# Refining a nanobody against S-protein homolog 17

The surface that this nanobody covered on S-protein homolog 17, a protein from the Brassicaceae, was a patch of strands and connecting loops. It offered isoleucines, prolines, a histidine and exposed backbone, with charged side chains at the margins. All structures and binding effects described here came from computation, and none was measured.

Target sequence: MKNLSIFMFVFSLCMFGHVSRARIRIANELKFKKNLWMRCYSKDDVLGPHIIPIGGHFLDYFGTNFWGTTRFMCTLRQGPNYIHYQSFTAFKLFSMEDHGGLWDWRAREDGIYLKKEGNKFIKNPVNMHKVYDWIN

Starting nanobody: QVQLQESGGGLVQPGGSLRLSCAASGTLSGTSVMGWYRQAPGKERELVASIDGKGRTAYAESVEGRFTISRDNVKNTLYLQMNSLKPEDTAMYYCRDFTDDSWGQGTQVTVSS

Predicted starting complex, target first:
């Protein structure tokens, strides 16, 4: 049955997520010894608030859920009194490689950059690129 | 307001280790963000490690792989394990509670041959 085969295929791929946990990385690549403030949340978890030292990063591992609804929203803040900020979707399951993949965010002076790495079975990487400007 | 007191500083040879402690006089919030700063003579204080209430950590690039921050919420104590110490790690080390904006008085770490 076509529907049963699709179900078994989807179930098998979701089980990979439980074995190989996905990751969010947030790196502070700002200048002038500036700290980076962060807070993220999903339906099931709150990451932070946290403060990332210059040149440092925050890394969190999590399981992706069976139904593919895992999503993290993040706010990053920097500058004097943390007035420069951005809020954005920091992780969302778009494709099979996101089950156990890495979303690698870099906070830079001119904006927020993303590099994606797939999981160990599907390597489909996304090269480092700017996604957001800071809101001032 | 929580009062913080650092200890464990001292004189150590390059490549040596020290463990700093920061005792809190009150109960730390389970959501508090805490960190270790250092200040060398003539330099600004800089954050070198931070930890949130759930134990997730972040480190400055200059100390990553060598320093480990941890906290014990039962003992209300923050720790900094410093390994592979270098002369450039010489500084006054301060503990801070970001939630309460509290500082300790500092403990001196000196790394020299």
């Amino acid at each position: 049955m076509k529907n049963l085969s699709i179900f078994m295929f989807v179930f098998s791929l979701c089980m990979f997520g439980h074995v190989s946990r996905a990751r969010i990385r947030i790196a502070n690549e700002l200048k002038f010894k500036k700290n980076l403030w962060m807070r993220c949340y999903s339906k099931d978890d709150v990451l932070g608030p946290h403060i990332i030292p210059i040149g440092g990063h925050f890394l969190d591992y999590f399981g992706t859920n069976f139904w593919g609804t895992t999503r993290f929203m993040c706010t990053l803040r920097q500058g004097p009194n943390y007035i420069h900020y951005q809020s954005f979707t920091a992780f969302k399951l778009f494709s099979m490689e996101d089950h156990g993949g890495l979303w690698d965010w870099r906070a830079r002076e001119d904006g927020i950059y993303l590099k994606k790495e797939g999981n160990k079975f599907i390597k489909n990487p996304v090269n480092m690129h700017k996604v957001y400007d800071w809101i001032n | 307001q929580v009062q913080l007191q650092e200890s464990g500083g001292g004189l150590v040879q390059p490549g040596g280790s020290l463990r700093l402690s920061c005792a809190a006089s009150g109960t730390l919030s389970g959501t508090s963000v805490m960190g270790w700063y250092r200040q060398a003579p003539g330099k600004e204080r800089e954050l070198v490690a931070s930890i949130d209430g759930k134990g997730r950590t972040a480190y400055a690039e200059s100390v990553e792989g060598r320093f480990t921050i941890s906290r014990d919420n039962v003992k209300n104590t923050l720790y900094l394990q410093m390994n592979s110490l270098k002369p450039e790690d010489t500084a006054m080390y301060y503990c801070r509670d970001f939630t309460d904006d509290s500082w300790g008085q500092g403990t001196q770490v000196t790394v020299s041959s």

Residues are numbered sequentially along each chain, not by an antibody scheme. Every change was made in the binder, and each variant was compared with the working design, the best one up to that point.

## CDR2 and the target's strands

S50Y, in CDR2, was predicted to diminish binding sharply. Binder S50 had hydrogen-bonded to target H50 and to the backbone of target I51, whereas the tyrosine variant could not be placed reliably on the target. A serine reaches backbone at close range, and the far larger ring probably had no room there.

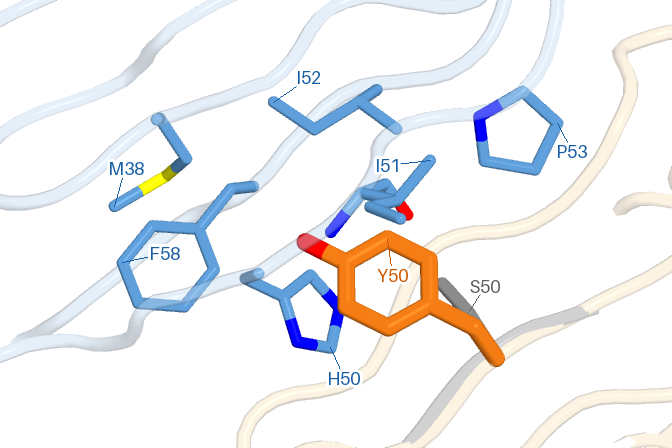
S50Y laid onto the earlier pose near target H50, I51 and I52, with the old side chain gray, the new one orange and target residues blue. Each close-up shows one of several predicted models, with close polar atoms joined by dashes; the text follows the consensus of the predictions, so the two can differ.

R56K, further along CDR2, was expected to make a stronger binder. The arginine had formed a salt bridge with target D45, hydrogen-bonded to the V46 backbone and rested against L47 and F58. The lysine stayed against target F58 but paired with D60, while binder K54 traded its own salt bridge to target D45 for a hydrogen bond to the V46 backbone. The positive charge may have been better placed beside D60. R56K entered the working design.

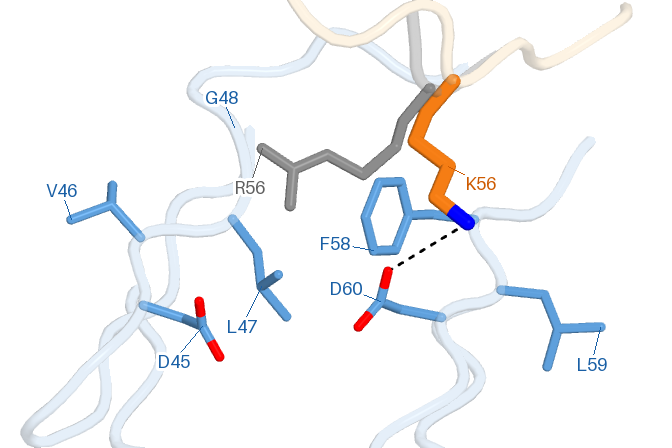
R56K with target D45, V46, F58 and D60.

With V33I in CDR1 and A58S in CDR2, predicted affinity increased. Binder V33 had only grazed target P49, H50 and I51, and the isoleucine, one carbon larger, settled against them. Binder S58 kept the alanine's contact with target I52, leaned on H50, and hydrogen-bonded to H50 and the H57 backbone. Binder D52 also gained a hydrogen bond to target H50, and binder K56 one to the target L59 backbone. Both changes plausibly improved the fit with little added bulk, though their contributions could not be separated. Both were carried forward.

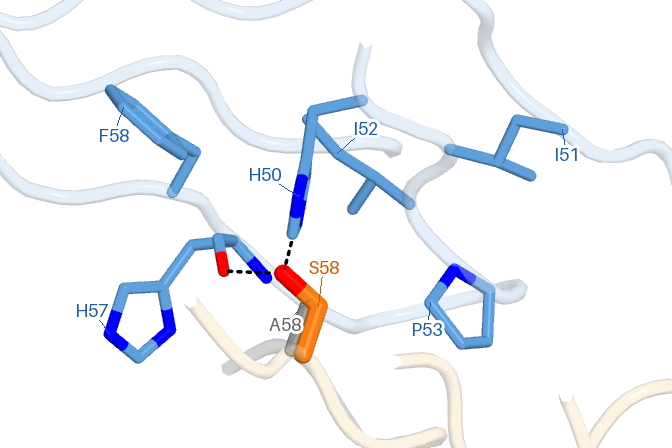
A58S with target H50, I52 and H57.

## Around target H50 and I51

The pair S50M and D52N was predicted to be very harmful. Binder S50 had been bonded to the target I51 backbone, and binder D52 had lain against target H50 and hydrogen-bonded to it. The variant yielded no dependable model of the complex. Methionine adds length and lacks the hydroxyl, while asparagine keeps the shape of aspartate without its charge, so either could have been responsible.

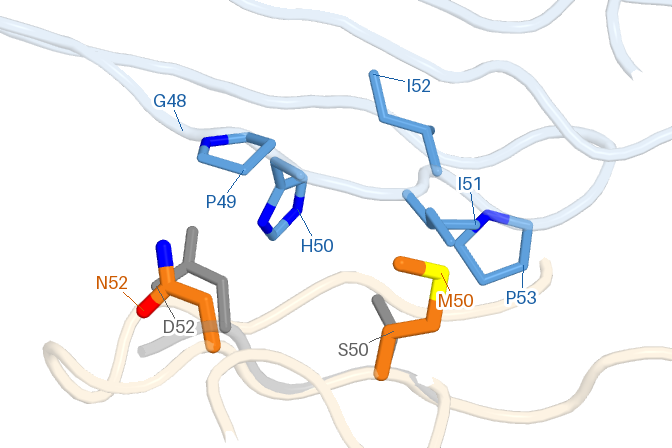
S50M and D52N superimposed on the earlier pose, beside target H50 and I51.

Combining S58L with Y59F, also in CDR2, lowered predicted affinity steeply. Leucine could not supply the hydrogen bonds that binder S58 made to target H50 and the H57 backbone, and phenylalanine removed the hydroxyl from a tyrosine that only skimmed target P53 and G55 to H57. The binding mode became uncertain. Crowding at binder position 58 was a reasonable suspect, but this variant did not isolate it.

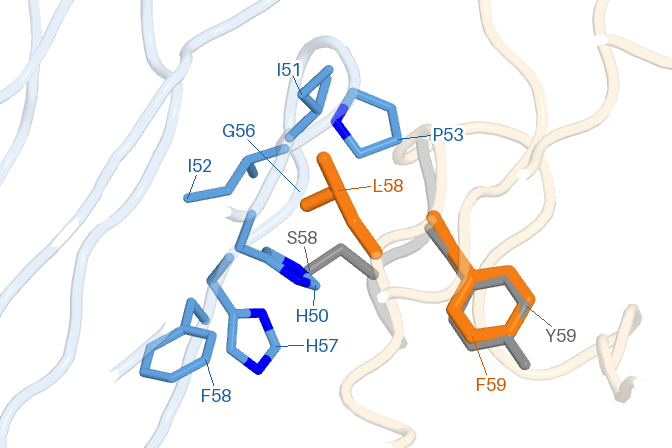
S58L and Y59F set on the earlier pose, with target H50, I52, P53 and H57.

A variant carrying S50L and Y59H was expected to be a much weaker binder. It gave up the serine that bonded to the target I51 backbone and exchanged the lightly contacting tyrosine for a smaller, more polar ring. No trustworthy pose emerged. As with tyrosine and methionine, the result was consistent with tight space at binder position 50, although Y59H may have contributed.

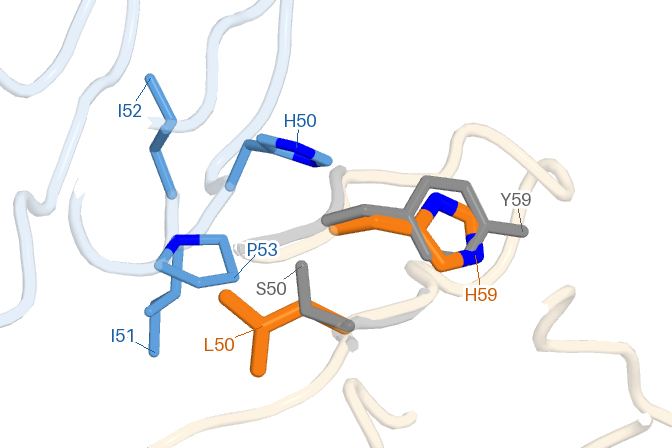
S50L and Y59H overlaid on the earlier pose, near target H50, I51 and P53.

S58K, together with F98D in CDR3, was predicted to diminish binding greatly. A long, charged side chain replaced the compact serine beside target H50 and I52, and a carboxylate replaced the ring that had covered target I51. The model did not settle on a clear arrangement. Charges are costly to bury against hydrophobic side chains, which could have counted against either change.

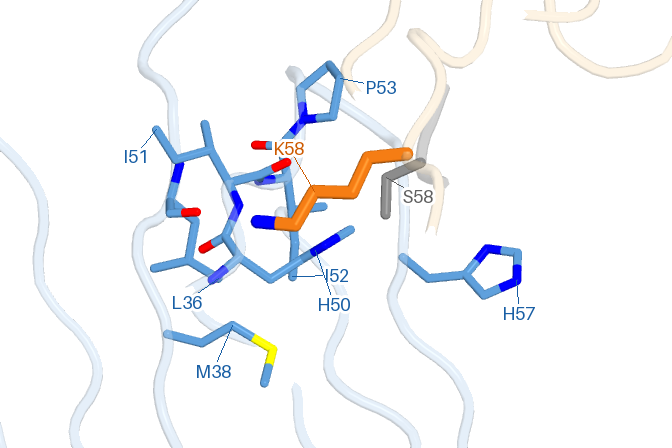
S58K placed on the earlier pose among target H50, I51, I52 and H57.

## The flanks of the CDR2 contact

Predicted affinity fell a long way with K56Y. The tyrosine still lay against target F58, but the lysine's salt bridge with D60 and hydrogen bond to the L59 backbone were gone. Framework residue E46 of the binder also lost its packing against target K33. Since both arginine and lysine had found an acidic partner, binder position 56 seemed to need a positive charge more than an aromatic ring.

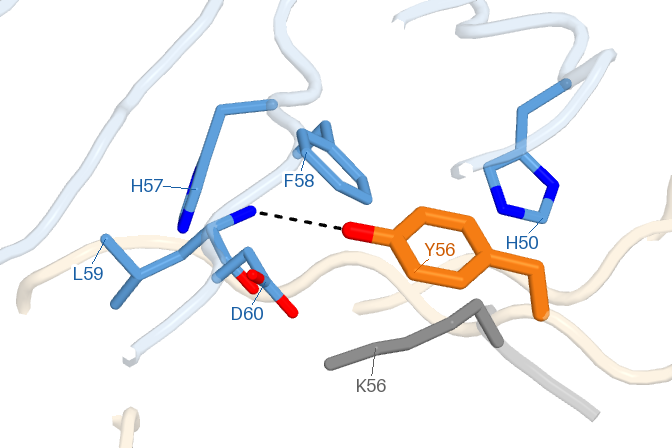
K56Y with target F58, L59 and D60.

Y59R alone was predicted to be severely harmful. Binder Y59 had made only glancing contact with target P53 and G55 to H57, yet the arginine variant had no well-defined position on the target. Those slight contacts did not explain so large an effect. The tyrosine may have supported the binder's own structure, a role that phenylalanine and histidine, tried only alongside other changes, left unresolved.

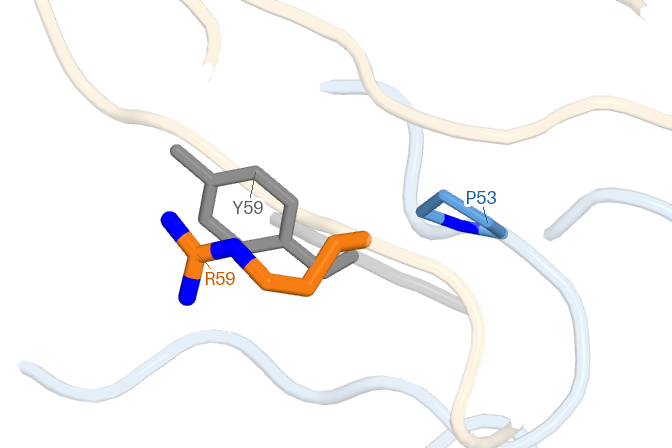
Y59R laid onto the earlier pose next to target P53.

## The side chains facing target H50

D52S with S58Q was expected to give a far weaker binder. Both original binder residues had hydrogen-bonded to target H50, and with one shortened and the other lengthened, the complex could not be modelled convincingly. The new side chains were still polar, which suggested that hydrogen-bonding ability was not enough without the appropriate reach or charge.

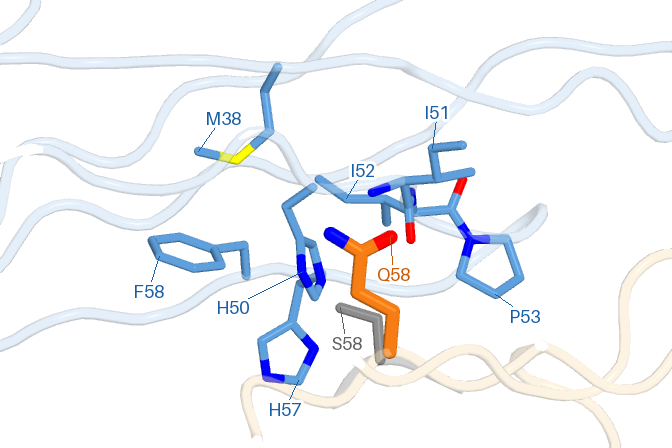
S58Q superimposed on the earlier pose, with target H50, I52 and H57.

On its own, D52S also caused a large decrease in predicted affinity. The aspartate had both touched and bonded to target H50, and the serine variant lacked a credible pose. Serine is shorter and neutral, so it probably could not engage the histidine as a carboxylate did. This change by itself could have accounted for the preceding result.

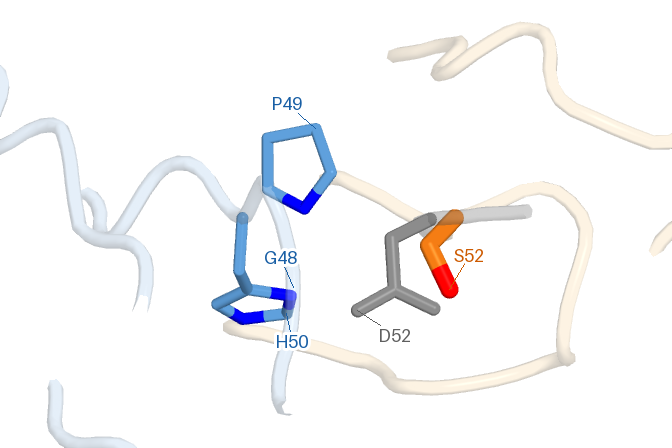
D52S set on the earlier pose beside target G48, P49 and H50.

The single change S58N was predicted to diminish binding heavily. Binder S58 had fitted against target H50 and I52 while reaching the H57 backbone, but with asparagine the placement became unreliable. Alanine and serine had both been accommodated, and every variant with something larger had fared poorly, so size looked like the main limit.

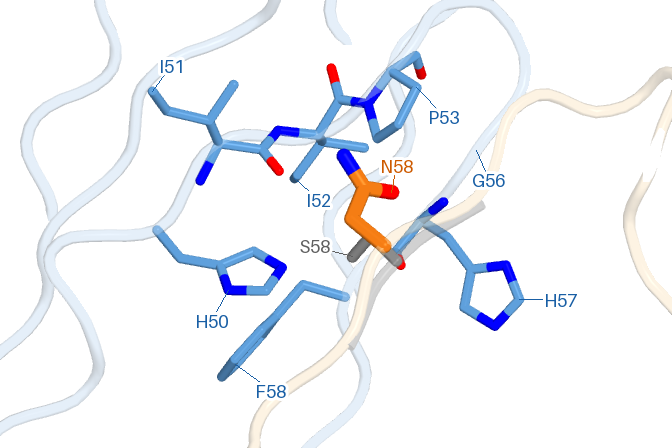
S58N overlaid on the earlier pose, near target H50, I52 and H57.

When D52N was paired with F98L, the variant was expected to bind much more weakly. It neutralized the binder's carboxylate at target H50 and shrank the hydrophobic cover over target I51, and no firm binding mode was found. This fitted a preference for aspartate at binder position 52, but neither change was tested alone.

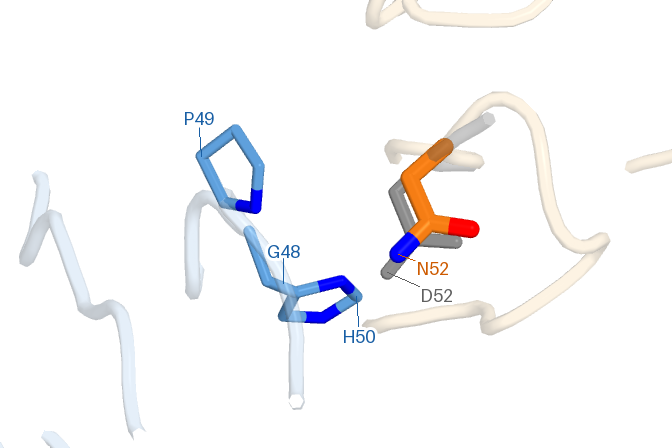
D52N placed on the earlier pose with target G48, P49 and H50.

## CDR1 and CDR3

M34L in CDR1 and T99D in CDR3 were together predicted to boost binding. Neither position made lasting contact with the target before or after, so contacts did not explain the gain. Each sat next to a contacting binder residue, I33 or F98, and might have influenced how its loop was held. Both changes joined the working design.

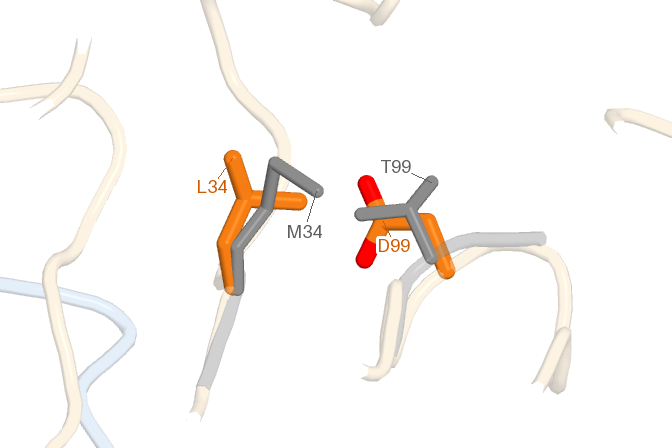
M34L and T99D, with no target residue close enough to draw.

L28I, in CDR1, was predicted to be harmless, leaving binding about the same. Neither the leucine nor its isomer touched the target consistently, and a conservative swap away from the interface presumably had little to disturb. The working design kept L28.

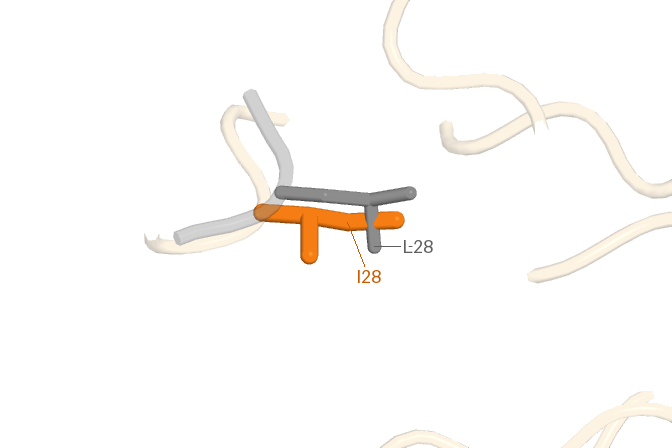
L28I, with no target residue near enough to be shown.

I33V combined with S58R brought a steep decrease in predicted affinity. The first change undid the closer packing on target P49, H50 and I51, and the second put a long, charged side chain where serine had met target H50 and I52. The pose could no longer be assigned with confidence. Valine had been compatible with the interface earlier, making arginine the likelier cause, though this was not isolated.

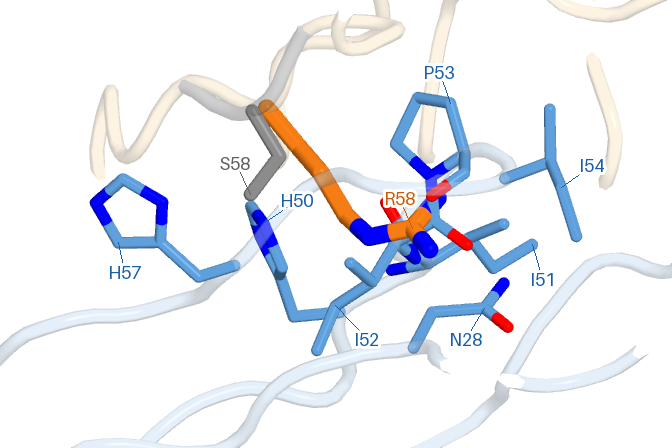
S58R laid onto the earlier pose among target H50, I52, P53 and H57.

## What this target wants from a binder

The best design overall carried V33I, M34L, R56K, A58S and T99D. It had a confidently modelled interface and was expected to be a much stronger binder than the starting nanobody.

Final nanobody: QVQLQESGGGLVQPGGSLRLSCAASGTLSGTSILGWYRQAPGKERELVASIDGKGKTSYAESVEGRFTISRDNVKNTLYLQMNSLKPEDTAMYYCRDFDDDSWGQGTQVTVSS

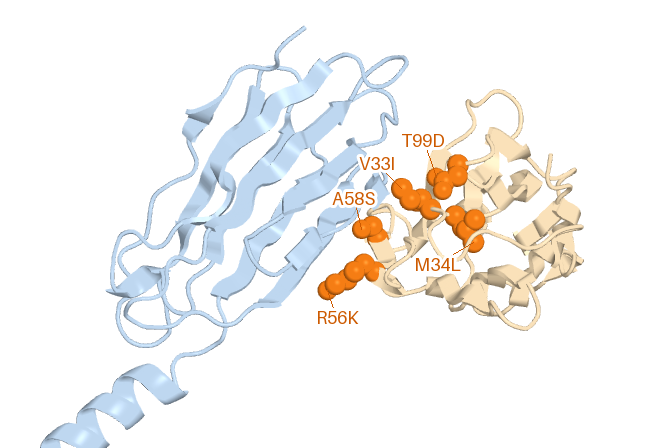
The whole final complex, with the target pale blue, the binder pale orange and side chains that differ from the start as orange spheres.

The predictions favored a close, polar fit around target H50 and the neighboring backbone. On the binder, that meant serine at 50 for the target I51 backbone, aspartate at 52 for target H50, and serine at 58 for target H50 and the H57 backbone. Lysine was preferred at binder position 56, where it could lie along target F58 and pair with D60.

Hydrophobic cover came from binder I33 over target P49 to I51 and from binder F98 on target I51, although neither was varied alone. The framework also took part, through positions that were never changed: binder Y37 bonded to target N35, E46 paired with target K33, L47 rested on target N35 and P53, and E61 met the target I54 backbone. Away from the target, binder L34 and D99 were favored as a pair.

The predictions argued against larger side chains at binder positions 50 and 58, against giving up the aspartate at 52 or the positive charge at 56, and against replacing binder Y59 with arginine, however light the tyrosine's contact appeared.